The target is a bacterial DUF2203 family protein, or possibly one domain of it: MKLFTVEEANRLLPKVRAIVEEIQRAHRQLRAFREEARRAAQKSEANGGIDGGALFAAALVGMSERILELETLGVQLKDCERGLVDFPHLRDGRVVLLCWHVGEGDQIEWWHEWDAGFAGRQRL

The starting binder is a nanobody, numbered sequentially along its chain: QVQLVESGGGLVQPRGSLRLSCAASGFTSSILAMSWYRQAPGKEREMVSTIVIDIGVTNYSDSVKGRFTISRDNAKNTVYLHMNSLKPEDTAVYYCNANLKRGRPWGQGTQVTVSS

All structures and binding outcomes here come from computational prediction, and none has been measured.

The first step changes the binder's aspartate 54 to asparagine, and the variant is predicted to underperform its parent, the starting design. Asp54 sits in CDR2 and rests against the target's Met1. Asparagine is nearly the same shape but uncharged, and it leaves the binder without a reliable pose. The carboxylate may matter here, perhaps because it suits the positively charged amino terminus of the target chain.

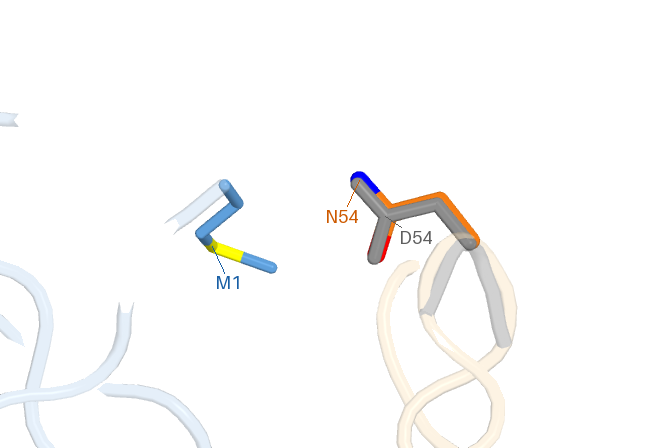
Aspartate 54 to asparagine, overlaid on the parent's pose near target Met1, with the old side chain gray, the new one orange and the target blue. The close-ups each come from a single predicted structure, whose polar contacts are dashed; a bond that most other predictions lack is treated as absent in the text.

With arginine 102 changed to threonine, the binder seems in the prediction to bind less strongly than the parent. This CDR3 arginine only grazes the target's Asp115, and the threonine variant cannot be placed with confidence. A long, positive side chain could attract that aspartate even without close packing, which a short, neutral one cannot do.

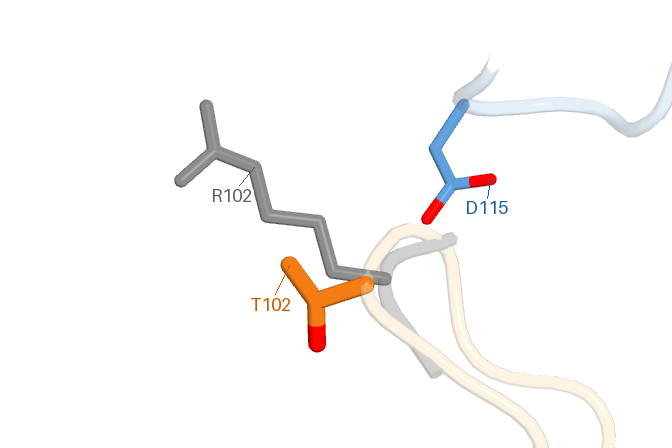
Arginine 102 to threonine, overlaid on the parent's pose, with target Asp115.

Next comes glycine 103 to asparagine, and predicted binding is diminished. Gly103, also in CDR3, has only a marginal contact with the target's Asp115, and the variant has no dependable pose. That contact explains little. Glycine can adopt backbone angles that are costly for other residues, so the loop's shape may depend on it.

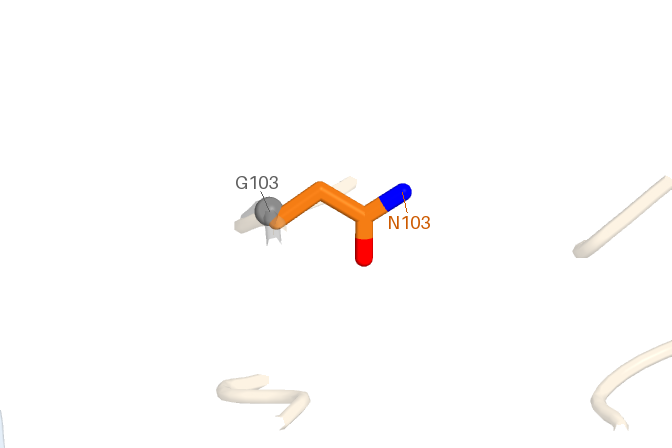
Glycine 103 to asparagine, overlaid on the parent's pose, with no target residue near enough to show.

The binder is then changed by leucine 32 to isoleucine, and the prediction is impaired binding. In the parent, this CDR1 leucine lies against the target's Val95 and Trp114. With isoleucine, the docking becomes uncertain. Both residues are hydrophobic and equal in size, but isoleucine branches closer to the backbone, so this patch probably selects for shape as well as greasiness.

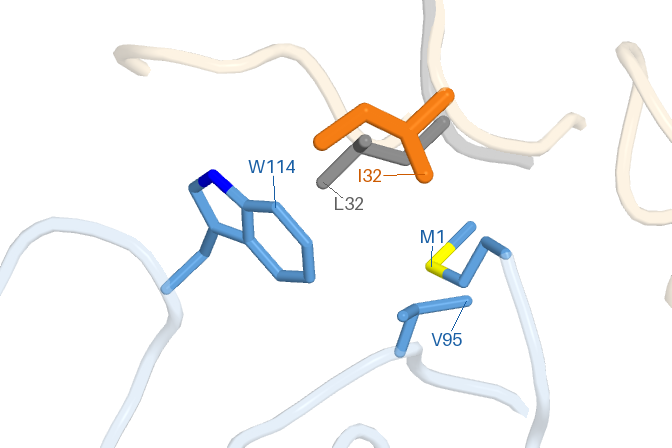
Leucine 32 to isoleucine, with target Met1, Val95 and Trp114.

Following aspartate 54 to glutamate together with arginine 102 to glutamine, the binder is expected to bind less tightly. The parent's contacts with the target's Met1 and Asp115 give way to an unresolved pose. Glutamate keeps the charge at 54 but carries it farther out, while glutamine removes the charge at 102. Either could be responsible, so this is no clean test of glutamate.

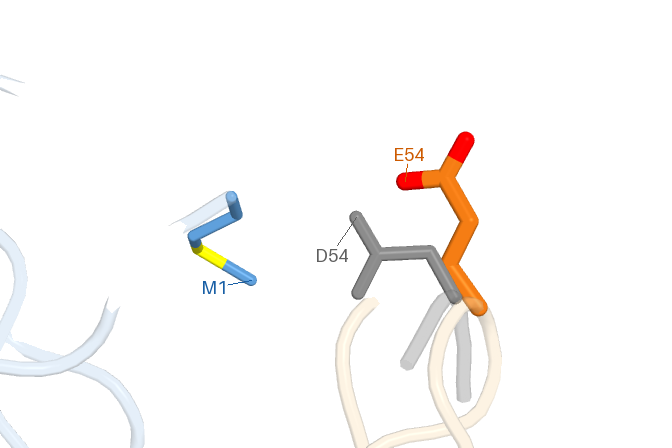
Aspartate 54 to glutamate, overlaid on the parent's pose, with target Met1.

Pairing aspartate 54 to isoleucine with arginine 102 to aspartate gives a binder predicted to underperform the parent. No trustworthy pose emerges. Isoleucine might look like a good neighbor for the target's Met1, but it gives up the polar group, and Asp102 would bring a negative charge toward the target's Asp115. Both are plausible costs, and the pair cannot tell them apart.

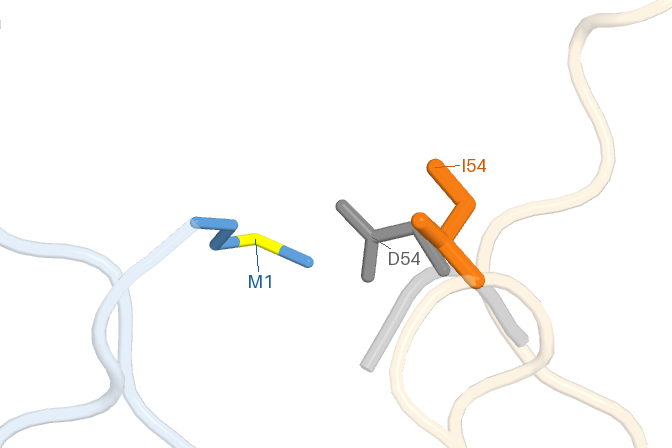
Aspartate 54 to isoleucine, overlaid on the parent's pose, with target Met1.

The variant with lysine 101 to tyrosine and glycine 103 to histidine appears to bind more weakly in the model. The parent's CDR3 lays Lys101 against the target's Trp114, with Gly103 at the fringe of Asp115. Tyrosine could in principle stack on tryptophan, but no convincing complex forms. The added rings may crowd or reshape the loop, though neither can be singled out.

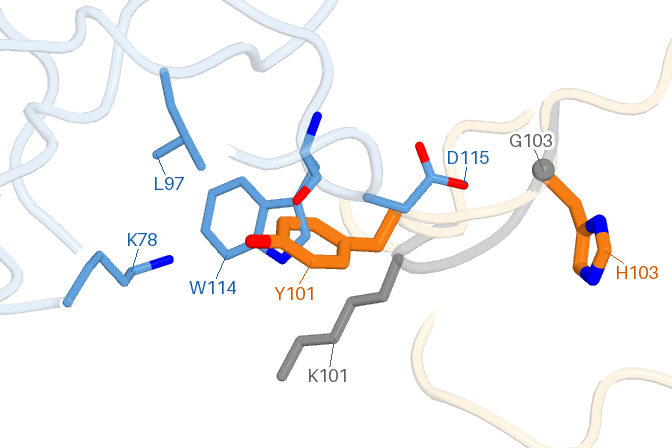
Lysine 101 to tyrosine and glycine 103 to histidine, overlaid on the parent's pose, with target Lys78, Leu97, Trp114 and Asp115.

For arginine 102 to isoleucine on its own, computed binding is reduced. The light touch on the target's Asp115 is replaced by an uncertain placement of the whole binder. Polar threonine and hydrophobic isoleucine have now each fared worse here. Both lack arginine's reach and charge, and both branch next to the backbone, so either lost attraction or a stiffer loop could explain it.

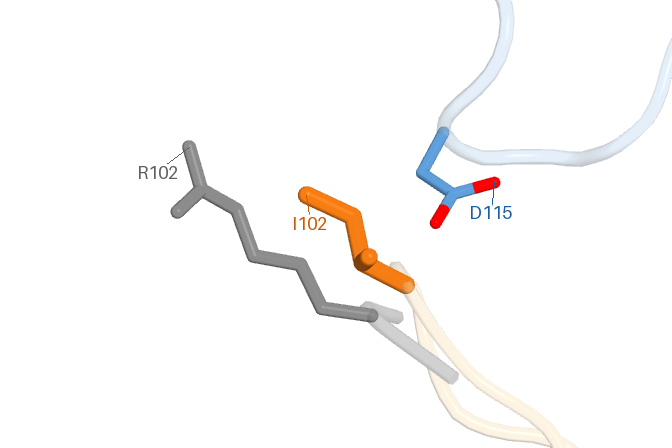
Arginine 102 to isoleucine, overlaid on the parent's pose, with target Asp115.

Changing lysine 101 to arginine is predicted to impair binding. Lysine's flexible chain lies on the target's Trp114, whereas the arginine variant finds no secure pose. The positive charge is retained, so charge alone is evidently not enough. The broad, flat guanidinium group may fit this spot less well.

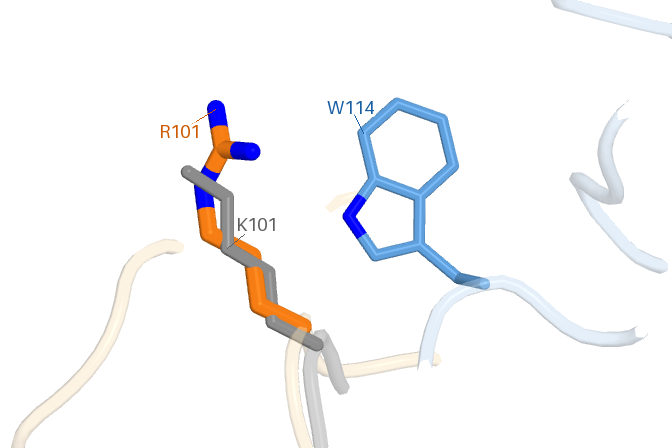
Lysine 101 to arginine, with target Trp114.

After asparagine 99 to tyrosine, the binder is expected to hold the target less tightly. Asn99 in CDR3 hydrogen bonds to the backbone of the target's Val95, in a strand, and the tyrosine variant cannot be docked reliably. Tyrosine removes the amide and adds a large, rigid ring, which probably cannot offer a polar group in the same place.

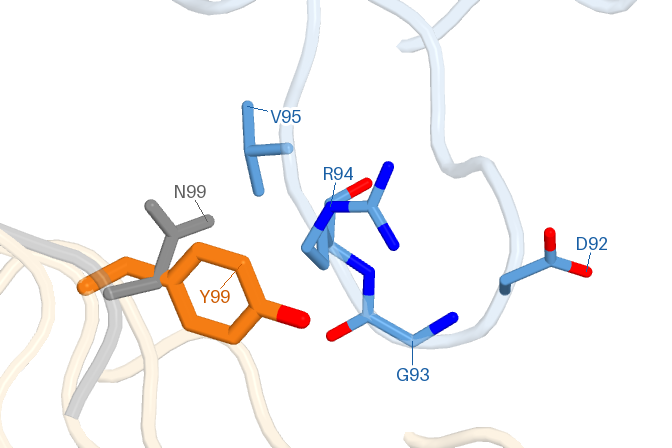
Asparagine 99 to tyrosine, overlaid on the parent's pose, with target Asp92, Gly93, Arg94 and Val95.

With lysine 101 to alanine, the modelled binder falls short of the parent. Alanine lacks the chain that lies against the target's Trp114, and the pose is again in doubt. Since both a smaller residue and a bulkier positive one do worse, this parent seems to prefer lysine's particular combination of length and slimness.

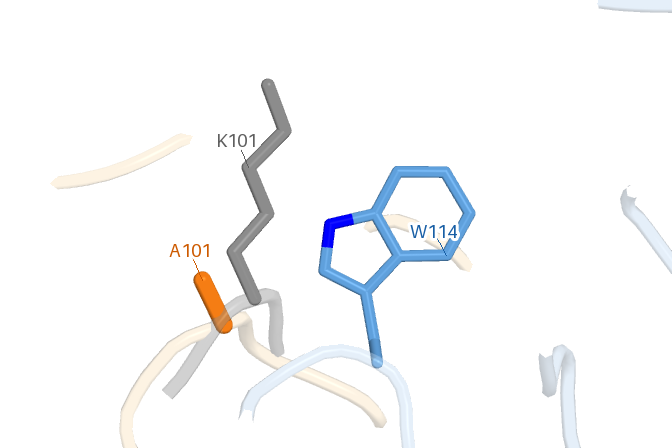
Lysine 101 to alanine, overlaid on the parent's pose, with target Trp114.

The valine 52 to serine variant looks like a weaker binder in the prediction. Val52 in CDR2 nestles against the target's Leu3 and Val95, and with serine there is no well-defined pose. The likely cost is putting a small hydroxyl-bearing side chain against a hydrophobic surface, where it covers less and is harder to strip of water.

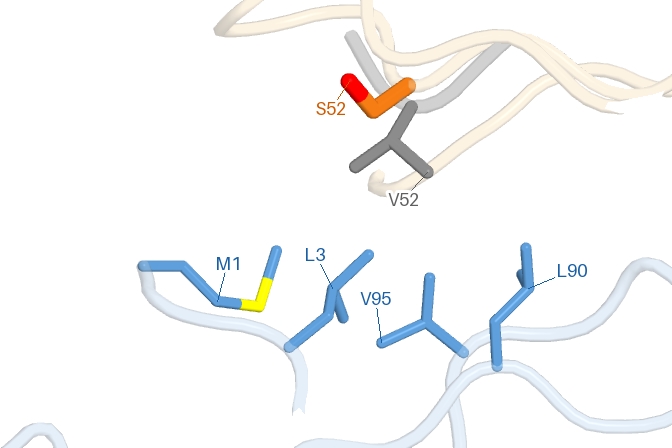
Valine 52 to serine, overlaid on the parent's pose, with target Met1, Leu3, Leu90 and Val95.

On changing glycine 103 to tyrosine, predicted binding drops. The glycine only brushes the target's Asp115, and the variant yields no reliable arrangement to inspect. Asparagine and tyrosine differ greatly in size yet both do worse, which points more toward a backbone preference for glycine than toward a particular clash.

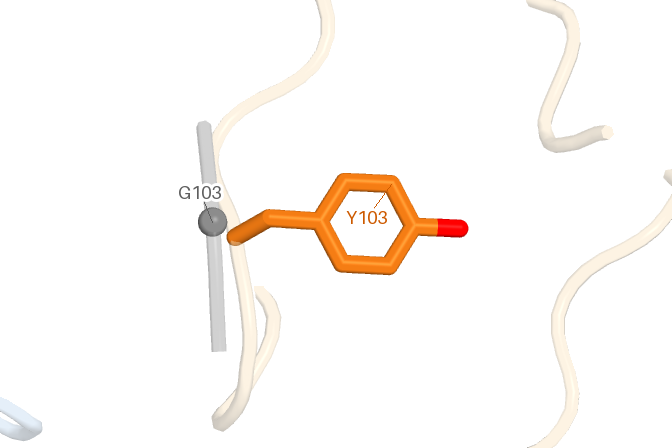
Glycine 103 to tyrosine, overlaid on the parent's pose, with no target residue near enough to show.

The binder next takes leucine 32 to tyrosine along with aspartate 54 to glutamate, and the computed result is weaker binding. Leu32 meets the target's Val95 and Trp114, and Asp54 meets its Met1, but the variant cannot be confidently positioned. Tyrosine may be too large for the leucine's space, or glutamate too long. Neither has been tried alone, so the cause stays open.

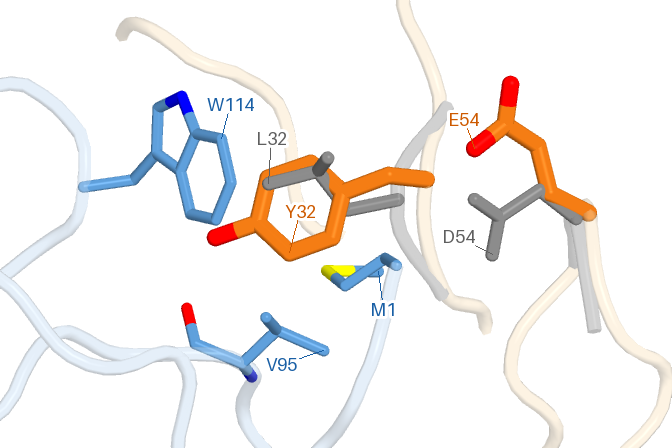
Leucine 32 to tyrosine and aspartate 54 to glutamate, overlaid on the parent's pose, with target Met1, Val95 and Trp114.

Following valine 57 to serine, the binder is predicted to bind more tightly, and this variant becomes the parent. Val57 in CDR2 only skims the target's Leu3, and Ser57 makes no persistent target contact, so the contacts do not explain the gain. Serine may be more comfortable facing solvent, or may let the loop settle differently. The same substitution did worse at position 52, where valine is properly packed against the target.

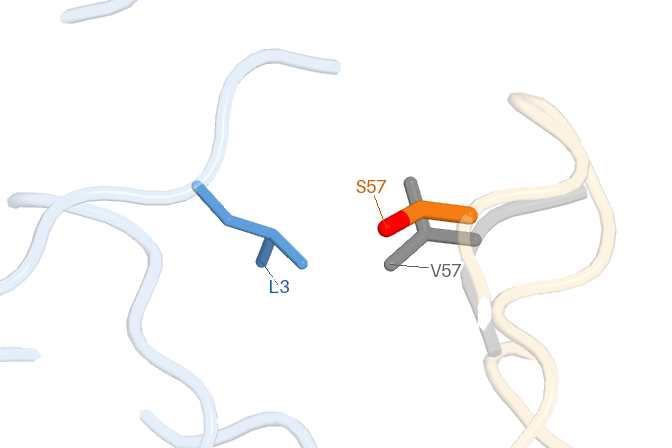
Valine 57 to serine, with target Leu3.

With asparagine 99 to glutamine, the binder is predicted to outperform the Ser57 parent, and the substitution is carried forward. Gln99 keeps the hydrogen bond to the backbone of the target's Val95 and now packs against that residue too. Unlike tyrosine, glutamine preserves the amide, and its extra methylene plausibly supplies the added packing.

The rest of the interface shifts as well. The binder's framework Met47 comes to rest on the target's Gly93. Meanwhile, binder Leu32 loses its packing on target Val95, binder Val52 on target Leu3, and binder Lys101 on target Trp114. Those particular contacts are therefore dispensable in this pose, even though substitutions at all three positions hurt the starting design.

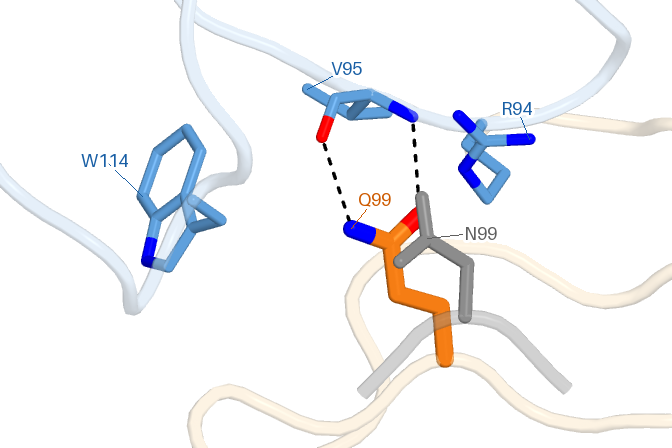
Asparagine 99 to glutamine, with target Arg94, Val95 and Trp114.

Combining serine 35 to alanine with threonine 58 to isoleucine seems to give stronger binding in the model, and both substitutions are kept. Ser35 in CDR1 hydrogen bonds to the backbone of the target's Gly93, whereas Ala35 makes only faint contact there. Position 58 in CDR2 has no lasting target contact before or after. The binder's Met47 gains packing against the target's Asp92, so a small reseating on this loop may outweigh the lost bond. Neither substitution can be credited separately.

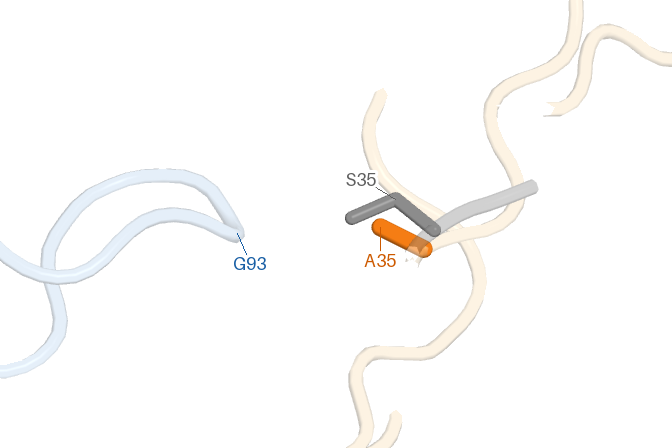
Serine 35 to alanine, with target Gly93.

The best design overall carries serine 35 to alanine, valine 57 to serine, threonine 58 to isoleucine and asparagine 99 to glutamine. It is predicted to bind far better than the starting design, although confidence in its interface is only moderate.

Its sequence is: QVQLVESGGGLVQPRGSLRLSCAASGFTSSILAMAWYRQAPGKEREMVSTIVIDIGSINYSDSVKGRFTISRDNAKNTVYLHMNSLKPEDTAVYYCNAQLKRGRPWGQGTQVTVSS

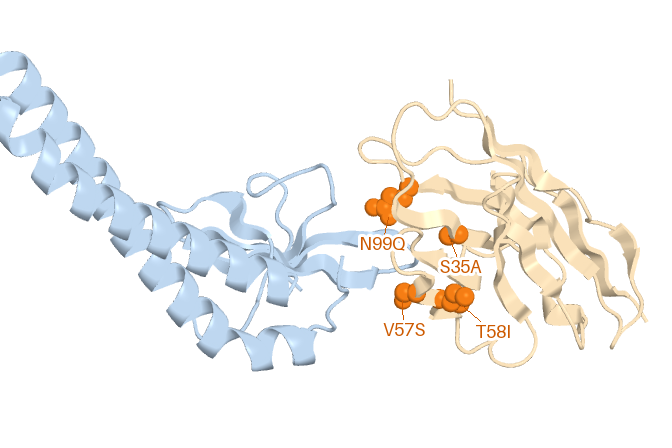
The whole final complex, with the target pale blue, the binder pale orange and the side chains that differ from the start as orange spheres.

For this target, the predictions favor a binder that hydrogen bonds to exposed backbone and surrounds those bonds with well-fitted hydrophobic side chains. The binder's Tyr37 and Thr50 bond to the backbone of target Asp92 and Gly93, respectively, and its Gln99 bonds to that of Val95 while packing on Arg94 and Val95. A flexible amide is preferred at 99, with glutamine ahead of asparagine. At the target's amino terminus, binder Asp54 packs against Met1 and bonds to its backbone, and no variant replacing this short acidic residue did as well.

Around these bonds, the models favor leucine at binder position 32 against target Trp114 and valine at 52 against target Val95. The binder's Ile55 covers target Met1 and Leu3, its Asn59 meets Leu90, and its Met47 meets Asp92, though these three, like Tyr37 and Thr50, were never varied. The binder's Arg104 packs on the target's Arg94 despite their like charges, and whether replacing it would help is untested.

The predictions argue against isoleucine at binder position 32, a small polar residue at 52 and a bulky ring at 99. They also favor leaving Lys101, Arg102 and Gly103 alone, at least in the starting design, despite their modest contacts. There is more freedom at the margins, where serine is preferred to valine at 57, and the hydroxyl at 35 can be given up when isoleucine comes in at 58.